Target, chemotaxis protein CheW from Pirellulales: MSTVTDSVAFVASSEVQLATFYVGEMLLGLEIDKVQEINRCLDVTTVPHAPNWVRGVINLRGDVVTVVDIRTVLGLDRATVTKDSRNLIVNVSGELVGLCVDRIADIITVKYEDVIPPPPNISAMDERFFSGVFTGETDIVAILNLEAALESGK

Starting minibinder: GIDYKELYNELKEYAKEKGVPLEDKMMKMIVNILMSVVYYKVEKKNGKNGSEEEKKIFRKLLKKFFKKQ

Here is the predicted structure of the unmutated complex.
Amino acid sequence: MSTVTDSVAFVASSEVQLATFYVGEMLLGLEIDKVQEINRCLDVTTVPHAPNWVRGVINLRGDVVTVVDIRTVLGLDRATVTKDSRNLIVNVSGELVGLCVDRIADIITVKYEDVIPPPPNISAMDERFFSGVFTGETDIVAILNLEAALESGK
Amino acid sequence: GIDYKELYNELKEYAKEKGVPLEDKMMKMIVNILMSVVYYKVEKKNGKNGSEEEKKIFRKLLKKFFKKQ
Repeated sequence: MSTVTDSVAFVASSEVQLATFYVGEMLLGLEIDKVQEINRCLDVTTVPHAPNWVRGVINLRGDVVTVVDIRTVLGLDRATVTKDSRNLIVNVSGELVGLCVDRIADIITVKYEDVIPPPPNISAMDERFFSGVFTGETDIVAILNLEAALESGK
Repeated sequence: GIDYKELYNELKEYAKEKGVPLEDKMMKMIVNILMSVVYYKVEKKNGKNGSEEEKKIFRKLLKKFFKKQ
């Protein structure tokens, strides 16, 4: 062990930055290191006969990336794309996927120790969508379990 | 424990009063999110009166949740 300060700093540096975004009235977050970029939902090419949760595809520097509607992934009614809608291009287990969200919010820093475990839930779907909850001074952020949410949607 | 149906109805009435009626599935998700915070706060301190303390915390969280940034 180098120093007590280093040990305390590593525990205190067990922090994560969350990219936050709105889905209706819910403020959701996911680890920012999973977010590669953000672009406008208007660039999405629709795919005939695609499942309801698929908005379409984009060409991201030669890669075809599927864009999904986060509302339908969570079992909600499909959103209408507005000028505030954005695609979060995220890395899910080495694969790029676009999440169409209602609007982007702030990036926040939270300590892992302050993340509240997901609620007990009889419905397997609900308990699989979120890995935790953070409550700040003015907001409540539900932390998205990205892999589980996308698996449920497929 | 606390009656989730009662909390769902409180959320529904509060959202209606705020002019933000929500679909059923979103209300269920919000209740689950808020209850995770309720359980955490009750465990963090020695809760009093059980379900009444939980309801009090839930109502405070409802106000925070619908407070605009």

All structures and binding effects here are model predictions, and experiments might show something different.

## Mutant 1: K68->Q

The binder's loop residue K68 has no steady contact with CheW. Would passing over K68->Q mean missing a better binder?

Yes, predicted binding improves, and this mutant becomes the baseline, the design that further substitutions build on. Q68 rests against target D139 and hydrogen-bonds to the backbones of Y22 and I140. Binder Q69 gains a bond to the target's E25 backbone, while binder F65 leaves I140. The new bonds probably anchor the tail.

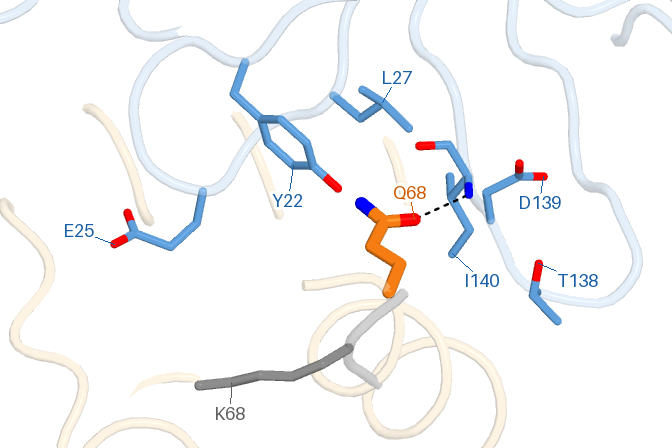
K68->Q, with the old binder overlaid on the new pose, the old side chain gray, the new one orange, and target residues including Y22, D139 and I140 blue. Only one of the repeated predictions is pictured each time, with dashes for its possible hydrogen bonds; some don't hold up in repeat predictions, and the text doesn't count them.

## Mutant 2: M29->I

M29, in binder helix 2, nestles against target M26, L74, F129 and F130. Is M29->I worth pursuing?

Not for binding, which is predicted to stay about the same, so the baseline stands. I29 keeps target M26 and F130 and trades the others for L76, suggesting that this greasy patch accepts either shape.

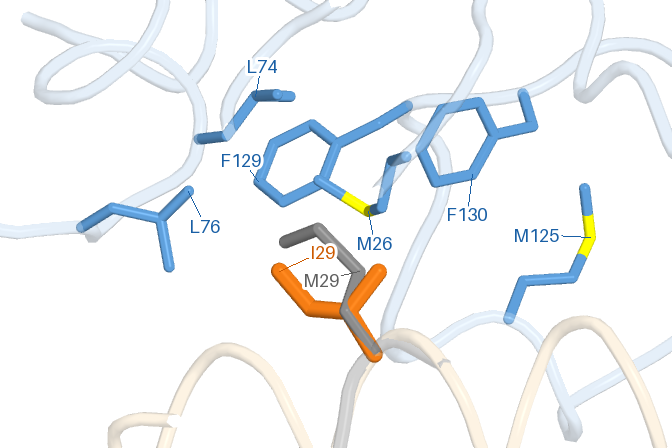
M29->I among target M26, L74, L76, F129 and F130.

## Mutant 3: I30->E

Binder I30, also in helix 2, only grazes target M26. How would you describe the impact of I30->E?

Strongly negative, most likely. No reliable bound arrangement emerges, so there are no contacts to read. A charge here may disturb the binder's own hydrophobic packing.

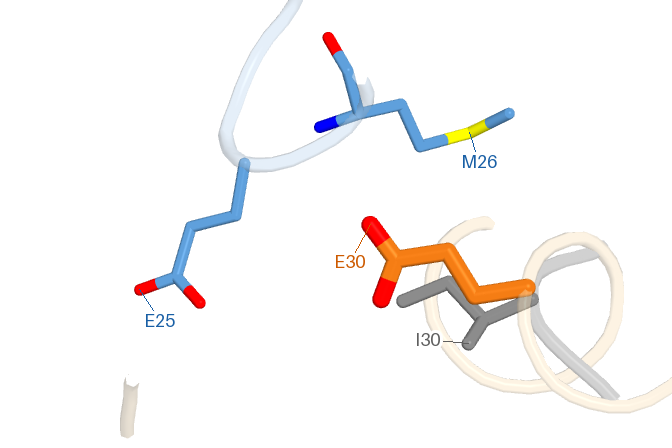
I30->E with target E25 and M26.

## Mutant 4: I30->W and K64->Q

Binder I30 brushes target M26, while K64 in helix 3 hydrogen-bonds to the target's G136 backbone and touches T138 and I140. Would adopting I30->W and K64->Q improve on the baseline?

No, a large setback is predicted, with no dependable placement on CheW. Tryptophan may crowd the fold, or glutamine may fall short of G136, but their effects cannot be separated.

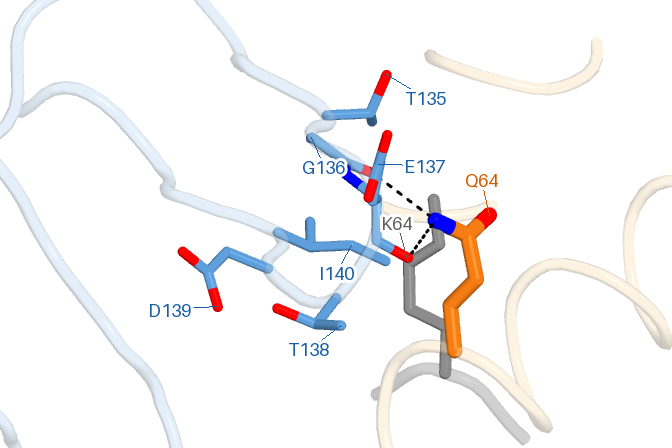
K64->Q beside target residues T135 through I140.

## Mutant 5: I33->F and K64->L

I33, in binder helix 2, sits against target V133 and A142, and binder K64 bonds to target G136. Would you keep I33->F with K64->L, cut the pair, or be indifferent?

Cut it, as computed binding is far worse. F33 adds target M26, I122 and I140, but L64 cannot make the G136 bond. Binder E23 also loses target D77, and binder L34 loses I140. Either the bulky ring or the missing bond could be responsible.

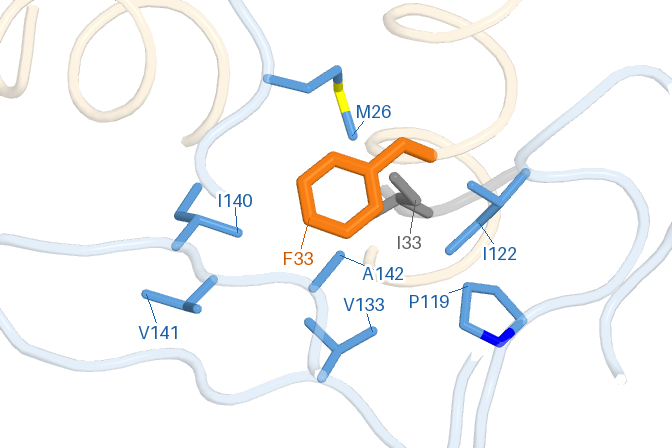
I33->F among target M26, I122, V133, I140 and A142.

## Mutant 6: Y39->A and K64->H

Y39, in binder helix 2, has no steady partner, whereas K64 reaches the target's G136 loop. What would you expect from Y39->A with K64->H?

Binding is likely much impaired. Yet H64 bonds to the backbones of target G136, E137 and D139, and binder F65 and Q68 gain packing against I140. The contacts do not explain this decline.

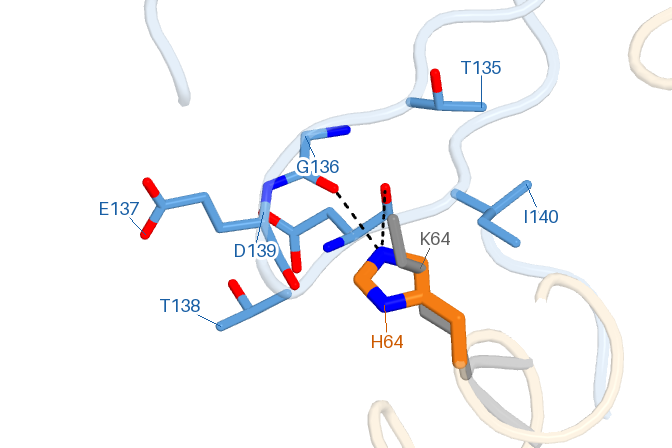
K64->H beside target G136, E137, T138, D139 and I140.

## Mutant 7: Y40->M

Y40, in binder helix 2, lies against target I116 and P117. Would dropping Y40->M cost us a better binder?

No, predicted binding falls steeply. M40 touches the same pair, but binder V37 and L61 lose target V133 and I140, respectively. The rigid ring may seat the helices in a way that flexible methionine cannot.

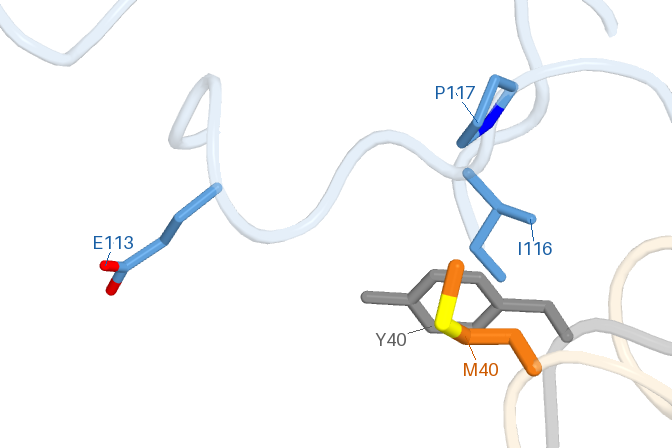
Y40->M near target E113, I116 and P117.

## Mutant 8: I30->L and I33->T

Binder I30 skims target M26, and binder I33 covers target V133 and A142. Does I30->L with I33->T deserve pursuit?

No, modelled binding is far worse, and the binder's placement becomes uncertain. Threonine brings a hydroxyl to a nonpolar patch, and leucine may fit the fold poorly; either could matter.

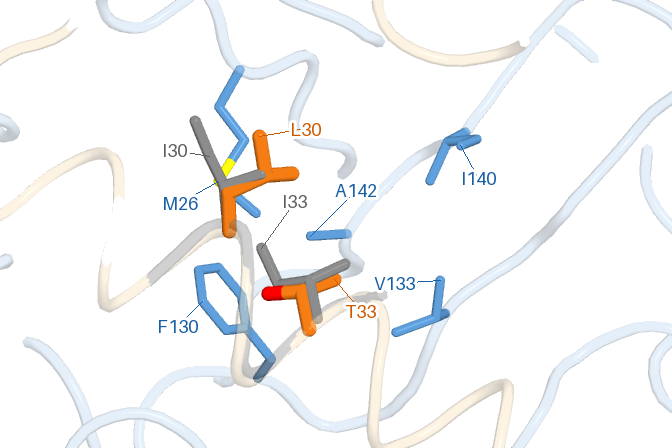
I30->L and I33->T with target M26, F130, V133 and A142.

## Mutant 9: Q68->T

Binder Q68 ties the tail to target Y22, D139 and I140. What impact would Q68->T have?

Negative, most likely. T68 holds no steady contact, and binder Q69 loses its bond to target E25, although binder F65 regains I140. Short, branched threonine seems unable to anchor the tail as glutamine does.

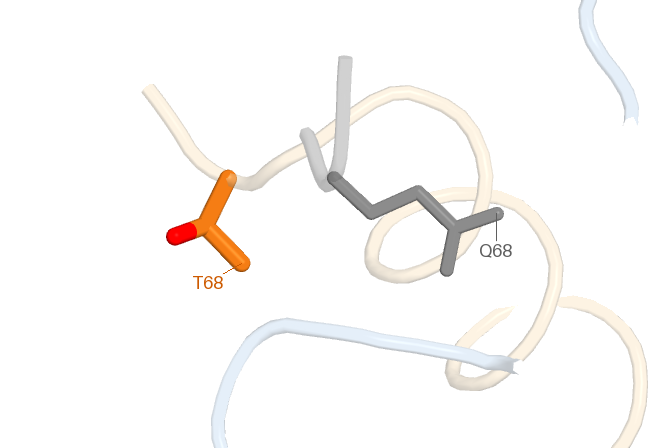
Q68->T, with the old binder overlaid on the new pose and no target residue near enough to draw.

## Mutant 10: S36->F and Q68->E

S36, in binder helix 2, touches only target P119, while binder Q68 meets target Y22, D139 and I140. Would switching to S36->F with Q68->E be a step forward?

Yes, an improvement is predicted, and both substitutions enter the baseline. F36 spreads across target I116 through P119, F130, G132 and V133, and binder Y39 picks up P119. E68 loses glutamine's contacts. The ring filling a hydrophobic surface plausibly explains the gain, though neither substitution is made alone.

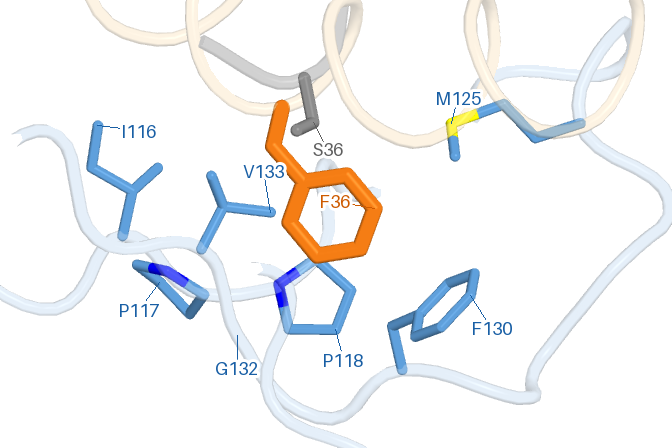
S36->F among target I116, P117, P118, F130, G132 and V133.

## Mutant 11: F36->Q and K64->R

Binder F36 now covers that proline-rich patch, and binder K64 contacts target G136 and I140. What is your call on F36->Q with K64->R?

Cut it, since predicted binding worsens greatly. Q36 bonds to the backbones of target P117 and P118 but abandons F130, G132 and V133. R64 keeps the G136 bond and loses I140. The new polar bonds may not repay the packing lost at both positions.

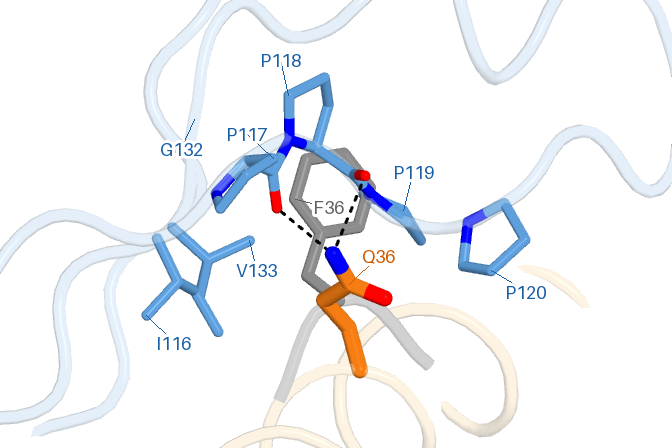
F36->Q beside target I116 through P120, G132 and V133.

## Mutant 12: N32->W

N32, in binder helix 2, touches target M125. How should N32->W compare with the baseline?

Binding is likely improved, and W32 is carried forward. It keeps target M125 and adds I122. Its broad ring probably buries more of these nonpolar side chains than small, polar asparagine can.

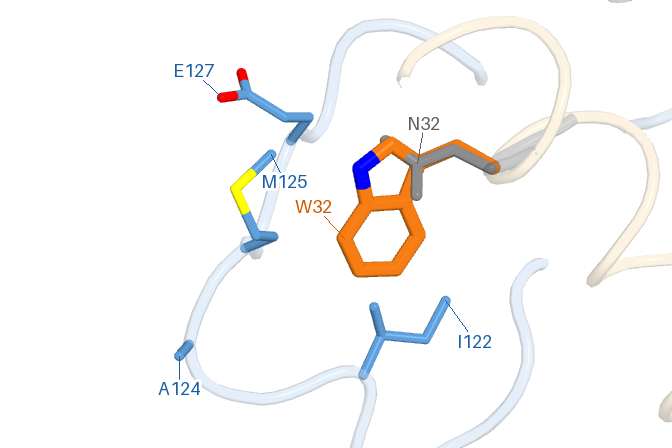
N32->W near target I122, A124, M125 and E127.

## Mutant 13: L34->I and L61->H

Binder L34 in helix 2 and L61 in helix 3 both lean on target I140. Would skipping L34->I with L61->H overlook a better binder?

No, expected binding declines sharply. Neither new residue holds a target contact. Binder F65 and F66 also lose target E25, and binder K67 loses its bond to target T138. The leucines may help position helix 3, though their separate roles are unresolved.

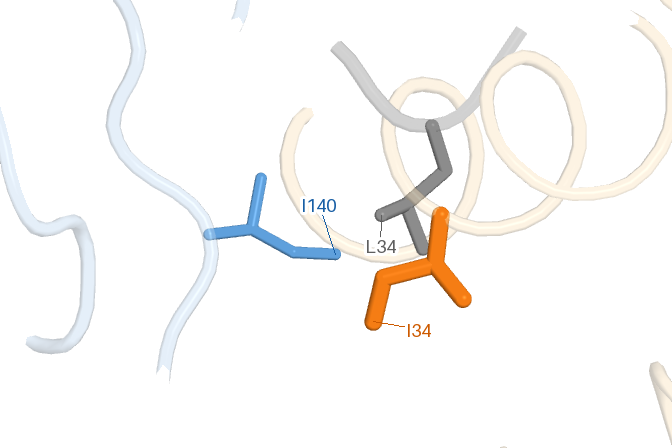
L34->I with target I140.

## Mutant 14: L34->G

Binder L34 has target I140 as its only partner. Is L34->G worth following up?

No, predicted binding is far worse, with no trustworthy pose. Glycine removes the side chain and tends to loosen helices, so both fold and interface may suffer.

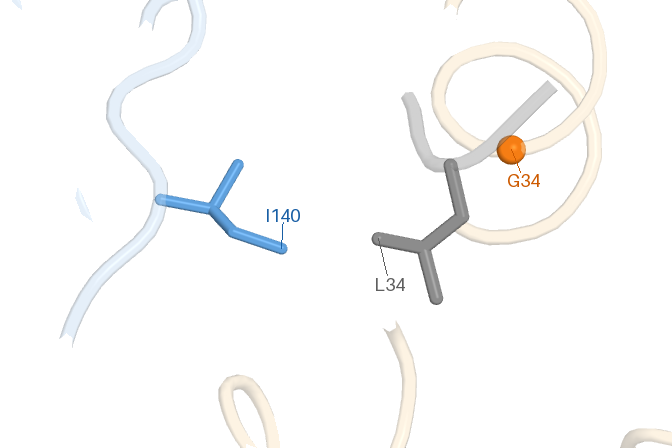
L34->G with target I140.

## Mutant 15: V20->I and G50->S

V20 and G50 lie in binder loops, without lasting target contacts. What effect would V20->I with G50->S have?

Negligible, most likely, and neither is retained. Both new residues stay clear of CheW, which may explain the tolerance, although binder L61 slips off target I140.

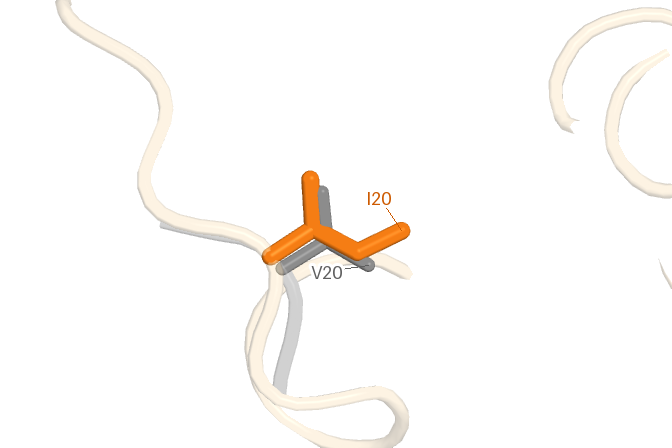
V20->I, with no target residue near enough to draw.

## Mutant 16: K28->R

K28, in binder helix 2, just reaches target M125. Would replacing the baseline with K28->R help?

No, it is predicted to be a sideways move, so K28 stays. R28 settles against M125, but binder W32 loses that contact and binder L61 loses target I140. Gains and losses seem to cancel.

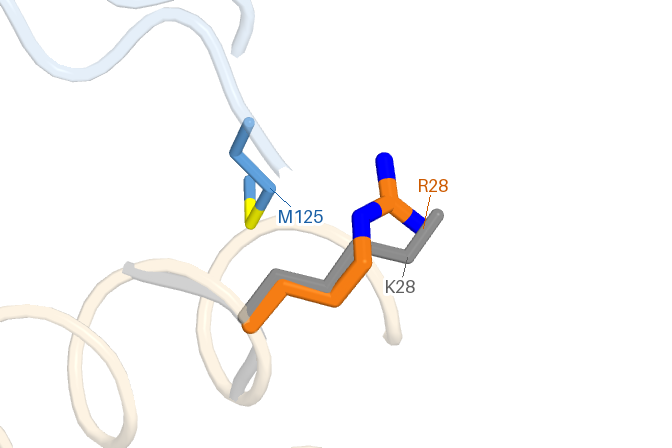
K28->R beside target M125.

## Mutant 17: F36->M

Binder F36 spans target I116 through P119, F130, G132 and V133. Is F36->M one to keep, cut or shrug at?

Cut it, because computed binding worsens. M36 retains only target P118, G132 and V133, and binder W32 loses target M125. Gains elsewhere, including a salt bridge from binder E23 to target R71, do not compensate. The patch appears to prefer a broad ring to a slender hydrophobic chain.

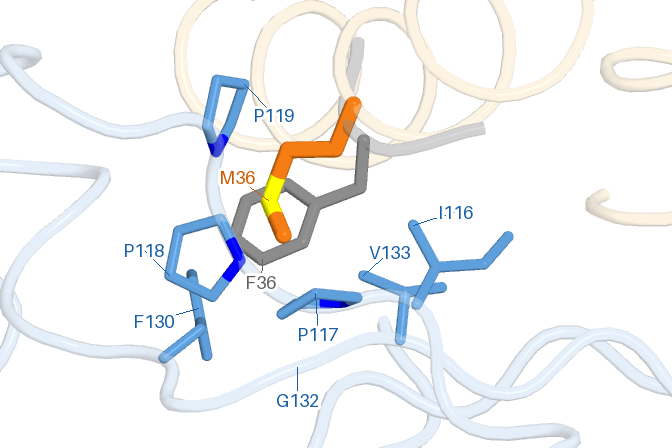
F36->M among target I116 through P119, F130, G132 and V133.

## What CheW asks of a binder

The best design carries N32->W, S36->F and K68->E (by way of Q68), and is predicted to bind far better than the start.

Its sequence: GIDYKELYNELKEYAKEKGVPLEDKMMKMIVWILMFVVYYKVEKKNGKNGSEEEKKIFRKLLKKFFKEQ

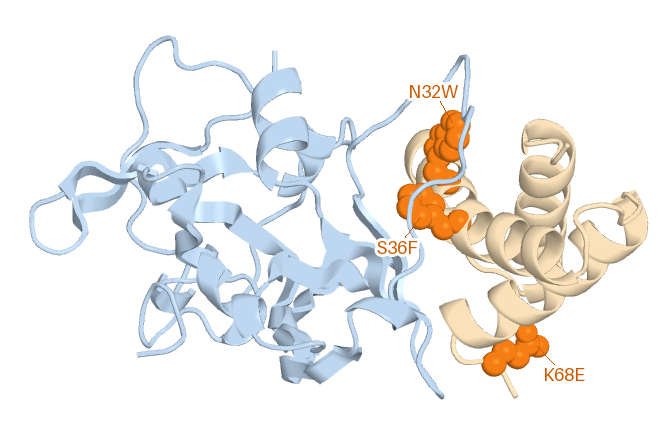
The final complex, with the target pale blue, the binder pale orange and side chains that differ from the start as orange spheres.

The predictions favor a hydrophobic face on binder helix 2, with aromatic rings at position 32 against target I122 and M125, at 36 across the proline-rich patch, and at 40 against target I116. Aliphatic residues complete that face: binder I33 on target V133 and A142, binder L34 on target I140, and methionine or isoleucine at 29 near target M26 and F130.

In helix 3, the favored design keeps L61 and F65 against target I140, and K64 bonded to the target's G136 backbone. Every replacement of K64 fares poorly, though always alongside another substitution. At binder position 68, glutamine is favored over lysine or threonine, while glutamate's own contribution is unknown.

The predictions argue against glycine at 34, giving up the rings at 36 or 40, and disturbing binder I30, however little it touches the target. Extra contacts or hydrogen bonds alone are no assurance of better predicted binding.